A lysine on one strand of the target reaches toward the antibody's light chain, where a tyrosine and nearby aspartates gather around it. The target is an ATP synthase F1 complex delta/epsilon subunit N-terminal domain-containing protein from unclassified Candidatus Saccharibacteria, and the sequence used may be only one domain of it. The binder is an antibody Fv of 220 residues.

Target: MRPTKTIGVKIYSPSKVYFDGQALTFSAVNDTGPFDILPRHKNFMSLLRPCNIRIRKPDNLEFVLPISRGVLHVKQDKVTVFLDI

Starting design: VH: DVQLQESGPSLVKPSQTLSLTCSVTGDSVAIWEWSWIRKFPGNRLEYMGYVYDDDDIFYNPSLKSRISITRDTSKNQYYLDLNSVTTEDTATYYCANLHRDYWGQGTLVTVSA VL: DIVLTQSPATLSVTPGNSVSLSCRASQSVNVLLHWYQQKSHESPRLLIKYADDRASGIPSRFRGRGRGTRFRLSINSVETEDFGMYFCQQSGSVLRTFGGGTKLEIK

The predicted pose of the binder on its target:
């Protein structure tokens, strides 16, 4: 079995974890527009605009979370999003 | 304050297309996910789908061959088209933004010969 | 589809008493379960989002709990304006679904 490359994604607020799992892709929107995070993405921090966060999971099913704003951090195939929902 | 208002016919004949408009004031249809939801007689709610932009649209698979949800950002409106209706499509139709908890007042559409 | 099963279908209660409504999901929705109130001739009103967060303006007598497949809405000291229909709704999948509802009525 060949491992599929994935990124770890955690989406949370001070009180709750909304998603914690593996993803093939992560998509969101910032000041420059829509963007995607795939495995081996460079280190990156961003403020998120209102958007649907989209995560394609390793089973190819999609997770969608509407947000008002958030702070995104990408490092070493880990995506962390802190929300103010 | 944000307001959503459904408009369209209250009576539609079988096999016709049901067309509704949601007019939004106080927020922009260019932002957020905007949905259509219907409530059948007997209090059953069904999520029909949403539009967010040209490439982020979702339709309930049970309706996918018959449903279209579109928007016009210049008029700040979004629309429901449901083709080939039957009496089983009789319901109260709501436009809504579930993330922001915006709901229209609902409009009853009756499908009858 | 993720099926939400609400129980009981009808709850009769004397104002001042407390009640608990149940919602069970056919598969895990984590915390992505929300509660709505709908009174006759009104639109649904969000009470609880993400299992336990009260929506803006919702009195503290409304409390949600749960995770995964089992969720509850509690109403402490029911007031006369609380009577009506209550629905759970999940957003753990792109296809959102609603429960069949619980009618809260005066005993």
């Amino acid at each position: 079995m060949r491992p599929t490359k994935t990124i770890g994604v955690k989406i949370y607020s001070p009180s709750k974890v909304y998603f914690d799992g593996q993803a093939l892709t992560f998509s969101a929107v910032n000041d420059t527009g829509p963007f995607d995070i795939l495995p081996r993405h460079k280190n990156f921090m961003s403020l998120l605009r209102p958007c649907n966060i989209r995560i394609r999971k390793p089973d190819n099913l999609e997770f969608v979370l509407p947000i008002s704003r958030g702070v995104l951090h990408v490092k070493q195939d880990k995506v962390t999003v802190f929300l103010d929902i | 304050d944000v307001q959503l208002q459904e408009s369209g016919p209250s009576l539609v004949k079988p096999s016709q297309t049901l067309s509704l408009t949601c007019s939004v004031t106080g927020d922009s249809v260019a932002i957020w996910e905007w949905s259509w939801i219907r409530k059948f007689p007997g209090n059953r709610l069904e999520y029909m789908g949403y539009v967010y932009d040209d490439d982020d649209i979702f339709y309930n698979p049970s309706l996918k061959s018959r449903i279209s949800i579109t928007r016009d950002t210049s008029k700040n409106q979004y629309y429901l088209d449901l083709n080939s209706v039957t009496t089983e499509d009789t319901a109260t139709y709501y436009c809504a933004n579930l993330h922001r908890d915006y709901w229209g007042q609902g409009t009853l559409v009756t499908v009858s010969a | 589809d993720i099926v939400l099963t609400q129980s009981p279908a009808t709850l009769s209660v004397t104002p001042g008493n407390s009640v608990s409504l149940s919602c069970r999901a056919s598969q895990s929705v984590n915390v992505l379960l929300h509660w709505y109130q709908q009174k006759s001739h009104e639109s649904p009103r969000l009470l609880i989002k993400y299992a336990d967060d009260r929506a803006s303006g919702i009195p503290s007598r409304f409390r949600g709990r749960g995770r995964g497949t089992r969720f509850r809405l509690s109403i402490n000291s029911v007031e006369t304006e609380d009577f009506g229909m209550y629905f759970c709704q999940q957003s753990g999948s792109v296809l959102r679904t609603f429960g069949g509802g619980t009618k809260l009525e005066i005993k």

Every structure and every effect on binding here is computed, and none is measured. Residues are numbered sequentially along each chain shown, without an antibody numbering scheme.

In the starting model, the light chain covers that lysine, target K16, along with target Y18 and the strand from F63 to L65. The heavy chain meets target P50, C51, N52 and R54, and the stretch from P66 to S68. A script chooses the mutations, and each trial is built on the best design so far and compared with it.

## Trial 1: heavy-chain Y52Q

Heavy-chain Y52, in CDR-H2, hydrogen-bonds to the backbone of target P50 and rests against target C51. With glutamine in its place, predicted affinity is much lower.

The model finds no reliable placement for the variant, so its contacts cannot be read. Glutamine can still hydrogen-bond, which suggests that what is missed is the broad aromatic ring. The tyrosine stays.

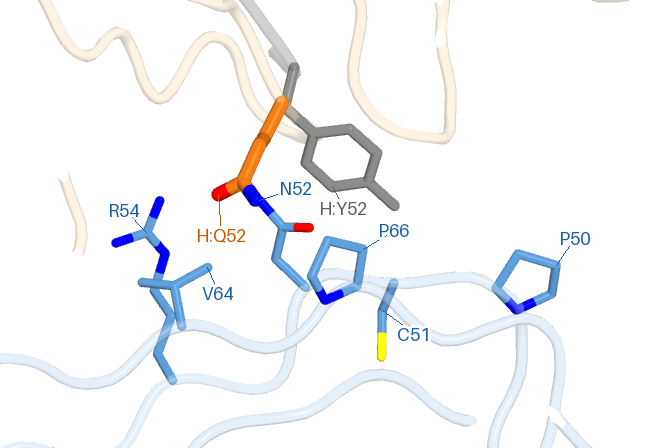
Heavy-chain Y52Q, laid onto the earlier design's pose near target P50, C51 and N52, with the old side chain gray, the new one orange and target residues blue. Only one of the repeated predictions is pictured each time, with dashes for its possible hydrogen bonds; only those that persist from model to model count as bonds in the text.

## Trial 2: light-chain V94S

Light-chain V94, in CDR-L3, sits against target V64. The change to serine is disfavored by the calculation.

S94 only grazes target E62 and V64. The smaller, polar side chain probably gives up a hydrophobic contact without finding a hydrogen bond in this setting. The mutation is not kept.

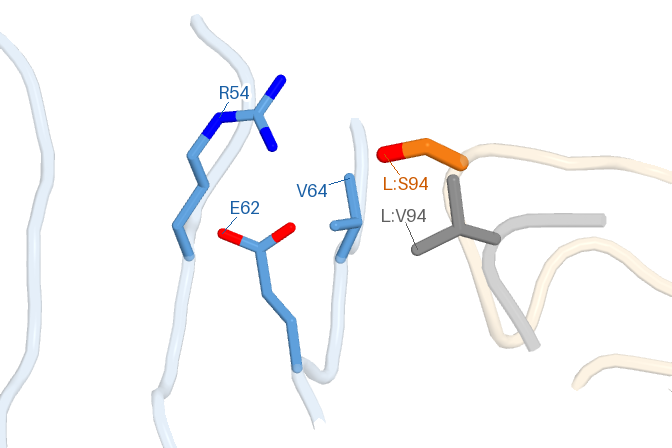
Light-chain V94S beside target R54, E62 and V64.

## Trial 3: heavy-chain D53E

Heavy-chain D53, in CDR-H2, has no consistent contact with the target. Glutamate keeps its charge and adds a methylene. By the model, this variant is far less likely to bind.

No dependable complex emerges, and the contacts do not explain so large an effect from so small a change. The starting design remains the best so far.

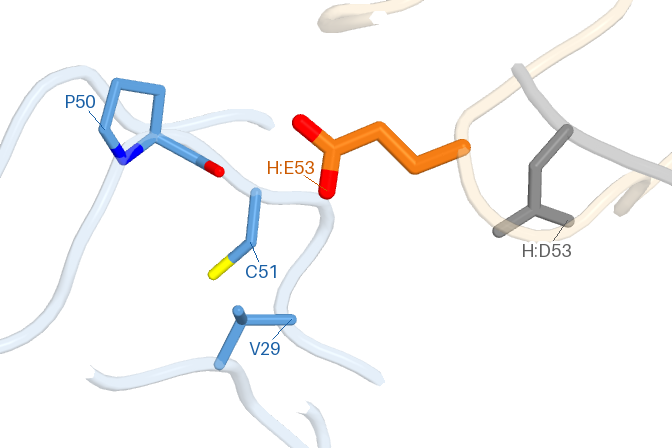
Heavy-chain D53E, laid onto the earlier design's pose, with target V29, P50 and C51.

## Trial 4: light-chain D52W

Light-chain D52, in CDR-L2, forms a salt bridge with target K16. Tryptophan here is expected to hurt binding badly.

The variant's position on the target is uncertain. A neutral indole cannot pair with the lysine's charge as a carboxylate does, and its bulk may also crowd the loop. The aspartate is retained.

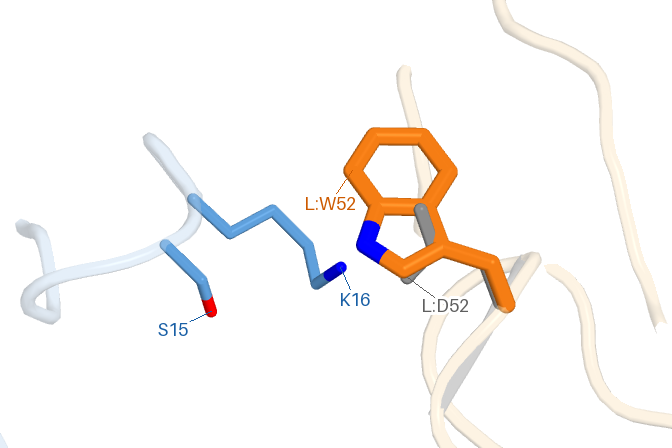
Light-chain D52W, laid onto the earlier design's pose, next to target S15 and K16.

## Trial 5: heavy-chain D56Y/light-chain Y50D

Heavy-chain D56, in CDR-H2, hydrogen-bonds to target N52 and forms a salt bridge with target R54. Light-chain Y50, in CDR-L2, makes a backbone hydrogen bond to target K16 and lies against target K16, Y18, L65 and I85. With the first changed to tyrosine and the second to aspartate, predicted binding is sharply reduced.

The model does not settle on a pose. One mutation removes the arginine's charged partner, and the other puts a charge against a largely nonpolar patch. Either could account for the loss, and neither is carried forward.

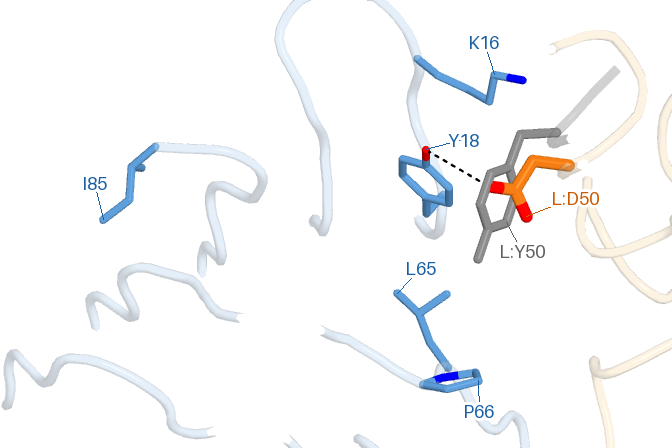
Light-chain Y50D with target K16, Y18, L65, P66 and I85.

## Trial 6: heavy-chain D54Y

Heavy-chain D54, in CDR-H2, makes no lasting contact with the target. When it becomes tyrosine, predicted affinity is higher.

Y54 lies against target V29 and P34. The ring appears to reach a nonpolar surface that a short, charged aspartate cannot use, widening the interface. This variant becomes the best design so far.

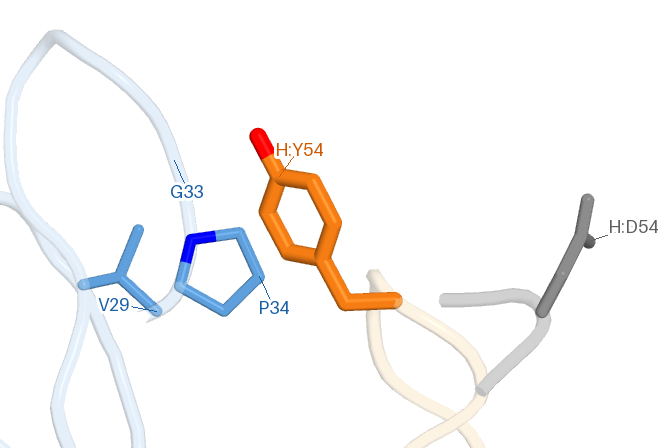
Heavy-chain D54Y near target V29, G33 and P34, with the old binder laid onto the new pose.

## Trial 7: light-chain Y50L/D53L

In the best design so far, light-chain Y50 keeps its backbone hydrogen bond to target K16 and touches target K16, Y18 and L65. Light-chain D53, also in CDR-L2, is salt-bridged to the same lysine. Leucine at both positions is strongly disfavored by the calculation.

There is no trustworthy pose to inspect. Leucines offer neither a flat ring nor a negative charge, so hydrophobicity alone seems a poor match for the surroundings of target K16. The trial cannot separate the two mutations, and both are dropped.

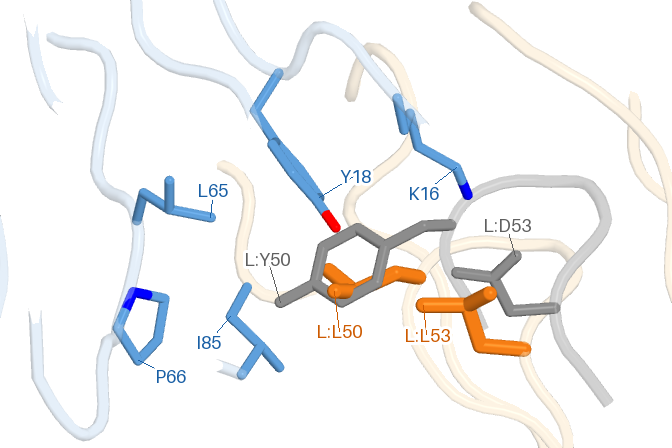
Light-chain Y50L/D53L with target K16, Y18, L65, P66 and I85.

## Trial 8: heavy-chain H99L

Heavy-chain H99, in CDR-H3, rests on target P66 and I67 and hydrogen-bonds to target S68. Replacing it with leucine makes the design much less likely to bind, by the model.

L99 still touches target P66 and I67, but the bond to S68 is gone. The position probably needs a polar group as well as packing, though the flat shape of the ring may also matter. Histidine stays.

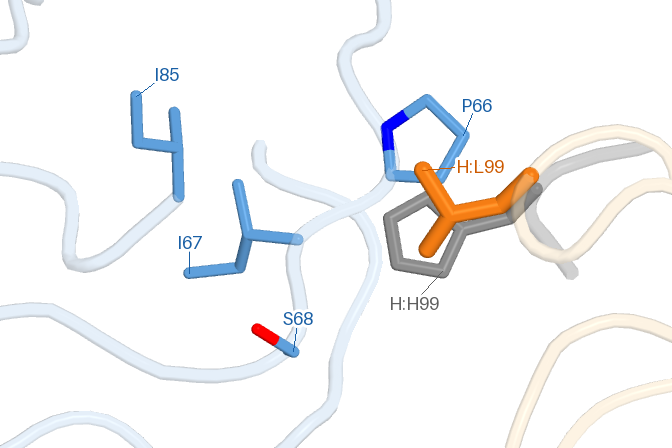
Heavy-chain H99L beside target P66, I67, S68 and I85.

## Trial 9: light-chain S91R

Light-chain S91, in CDR-L3, only brushes target V64. With arginine there, predicted binding is reduced.

R91 makes the same marginal contact and gains no partner, so the contacts offer no clear cause. A long, charged side chain may be hard to house within the antibody at this position. The serine is kept.

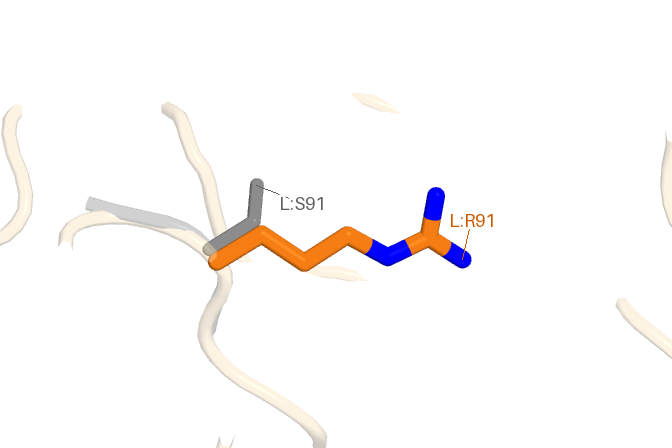
Light-chain S91R, with no target residue close enough to be drawn.

## Trial 10: heavy-chain Y52F/light-chain V94S

Heavy-chain Y52 now hydrogen-bonds to the backbone of target P50 and C51 and lies against target C51 and N52. Light-chain V94 still touches target V64. Changing the tyrosine to phenylalanine and the valine to serine is favored by the calculation.

Heavy-chain F52 gives up the hydrogen bonds but covers target P50, C51 and N52. Light-chain S94 hydrogen-bonds to target R54, and light-chain G92 gains a backbone-to-backbone hydrogen bond with target V64.

Set beside Y52Q, this suggests that the ring matters more than the hydroxyl at heavy-chain position 52. However, Y52F is not tested alone, and V94S, disfavored by itself in the starting design, now makes a different contact. The gain belongs to the pair, and both mutations join heavy-chain D54Y in the best design so far.

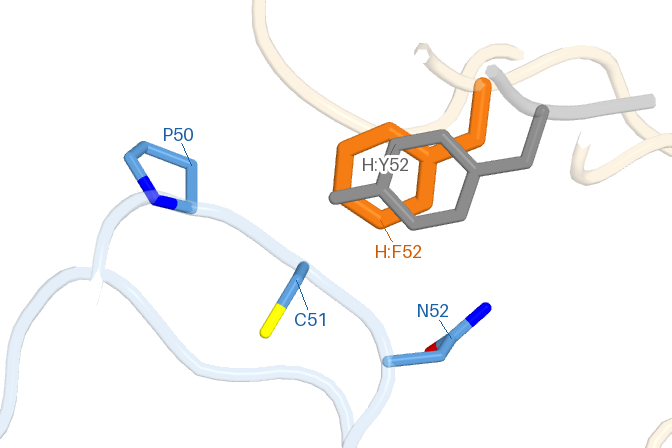
Heavy-chain Y52F with target P50, C51 and N52.

## Trial 11: heavy-chain D53E

In the best design so far, heavy-chain D53 has a salt bridge to target R49, a loop residue. On mutation to glutamate, predicted binding is essentially unchanged.

E53 keeps the salt bridge, so either acid seems able to reach the arginine. The same mutation is heavily disfavored in trial 3, which shows how much a predicted effect can depend on the rest of the design. With nothing gained, D53 stays.

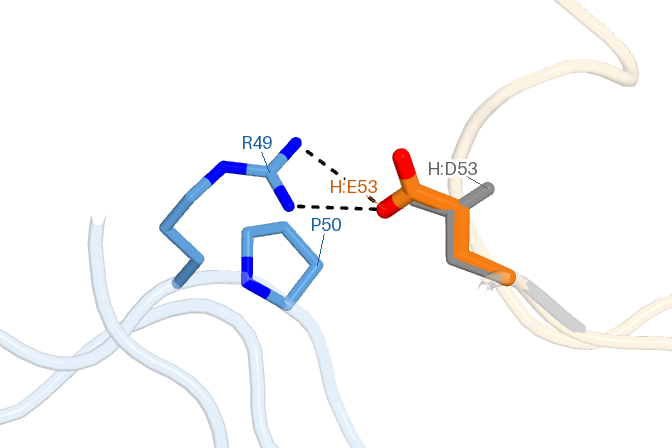
Heavy-chain D53E next to target R49 and P50.

## Trial 12: light-chain Y50R

Light-chain Y50 lies across target K16, Y18 and L65, with its backbone hydrogen bond to the lysine. For arginine at this position, predicted affinity is far lower.

R50 retains the backbone bond and the contact with target Y18, but no longer packs against K16 or L65. A new hydrogen bond from light-chain R67 to the backbone of target V17 does not compensate. Lost packing and a positive charge beside the lysine are both plausible causes. This single mutation supports what trials 5 and 7 could only hint at, that the tyrosine itself matters, and Y50 is retained.

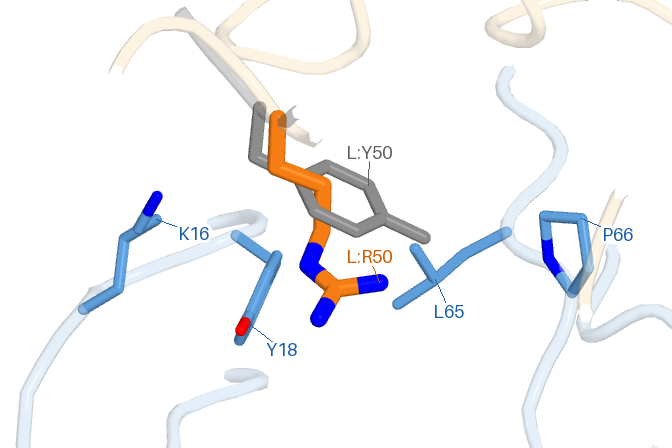
Light-chain Y50R with target K16, Y18, L65 and P66.

## Trial 13: light-chain G92I

Light-chain G92, in CDR-L3, meets the target through its main-chain hydrogen bond with the backbone of V64. Isoleucine here is expected to help binding.

I92 preserves that bond and adds a side chain against target F63. Light-chain S93 and S94 also gain hydrogen bonds to target E62. The branched hydrocarbon probably suits the phenylalanine ring, and replacing a flexible glycine may steady the loop along the target strand. The mutation is carried into the best design so far.

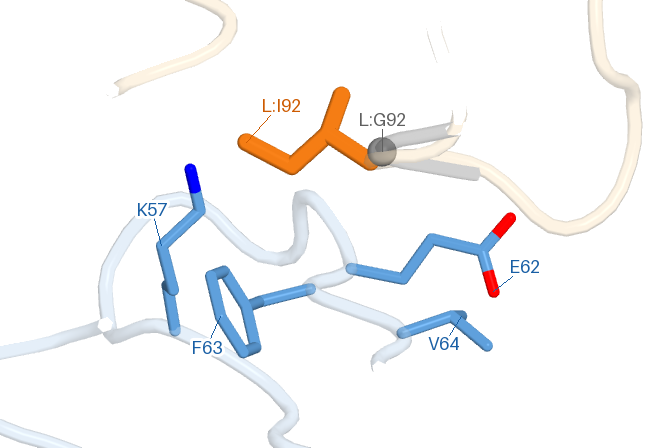
Light-chain G92I beside target K57, E62, F63 and V64.

## Trial 14: heavy-chain E33F/light-chain I92G

Heavy-chain E33, in CDR-H1, hydrogen-bonds to target N52, while light-chain I92 touches target F63 and pairs with the backbone of target V64. With phenylalanine at the first position and glycine back at the second, predicted binding is greatly reduced.

Heavy-chain F33 presses against target C51 and N52 without the hydrogen bond. Nearby, heavy-chain F52 loses its packing against target P50 and N52, and heavy-chain Y54 loses target G33. Light-chain G92 keeps the backbone bond but lacks the F63 contact, while light-chain L32 picks up target L65.

Undoing the previous trial presumably explains part of the drop. The new ring may add to it by displacing CDR-H2, although E33F is not tested alone. Neither mutation is kept.

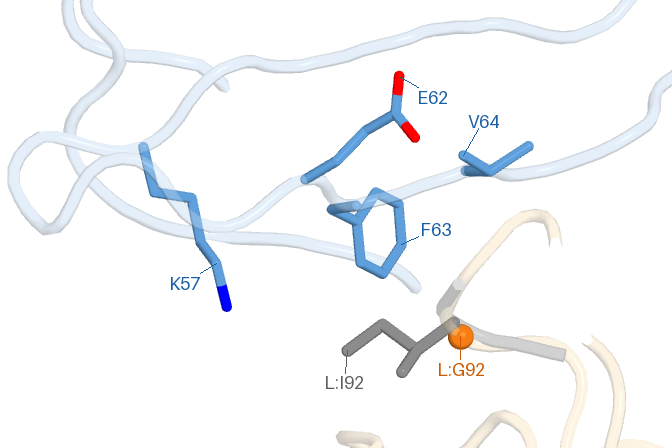
Light-chain I92G beside target K57, E62, F63 and V64.

## Trial 15: heavy-chain H99Y

Heavy-chain H99 still sits on target P66 and I67 and hydrogen-bonds to target S68. With tyrosine instead, predicted affinity is about the same.

Y99 covers target P66, I67 and S68 and hydrogen-bonds to the serine's backbone. Histidine and tyrosine both combine a ring with a polar group, which may be why tyrosine substitutes where leucine does not. H99 remains.

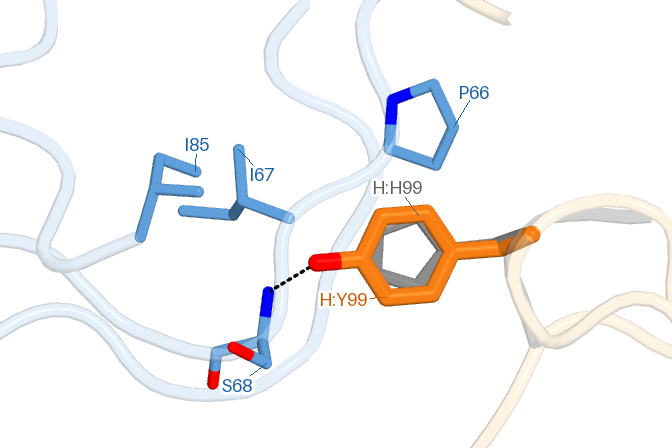
Heavy-chain H99Y with target P66, I67, S68 and I85.

## The design and the site

The best design overall comes from trial 13 and carries heavy-chain Y52F/D54Y and light-chain G92I/V94S. By the model it is far more likely to bind than the starting design, and its interface is predicted with confidence.

Final design: VH: DVQLQESGPSLVKPSQTLSLTCSVTGDSVAIWEWSWIRKFPGNRLEYMGYVFDYDDIFYNPSLKSRISITRDTSKNQYYLDLNSVTTEDTATYYCANLHRDYWGQGTLVTVSA VL: DIVLTQSPATLSVTPGNSVSLSCRASQSVNVLLHWYQQKSHESPRLLIKYADDRASGIPSRFRGRGRGTRFRLSINSVETEDFGMYFCQQSISSLRTFGGGTKLEIK

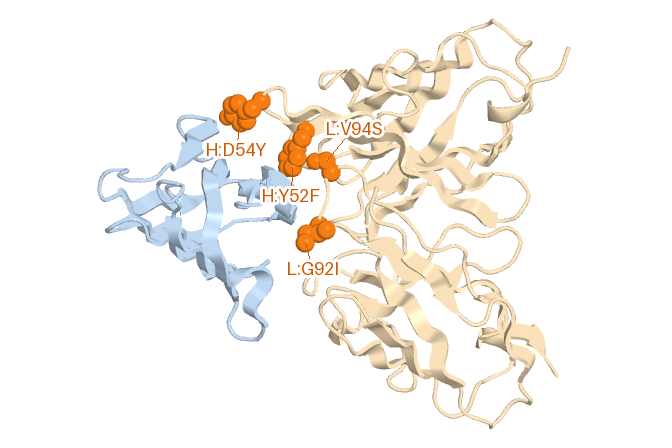
The whole final complex, with the target pale blue, the binder pale orange and the side chains that differ from the start as orange spheres.

Around target K16, the predictions favor tyrosine at light-chain position 50, spanning the lysine and target Y18 and L65, with aspartates at light-chain positions 52 and 53 to meet the charge. Along target E62 to V64, they favor a CDR-L3 that pairs with the strand's backbone and puts a hydrophobic side chain, light-chain I92, against F63. Light-chain S93 and S94 supply hydrogen bonds there, though S94 is favored only in combination.

On the heavy chain, the predictions favor aromatic rings at position 52, over target P50 to N52, and at position 54, over target V29, G33 and P34. Heavy-chain E33, Y50 and D56 provide the polar partners for target N52 and R54. Heavy-chain position 99 appears to need a ring that can also hydrogen-bond to target S68, and either histidine or tyrosine serves.

The calculations argue against removing the acids that face target K16, N52 and R54, although only light-chain D52 is tested alone. They also disfavor arginine at light-chain positions 50 and 91, and every variant tried that trades the ring at light-chain position 50 or heavy-chain position 52 or 99 for a nonaromatic side chain.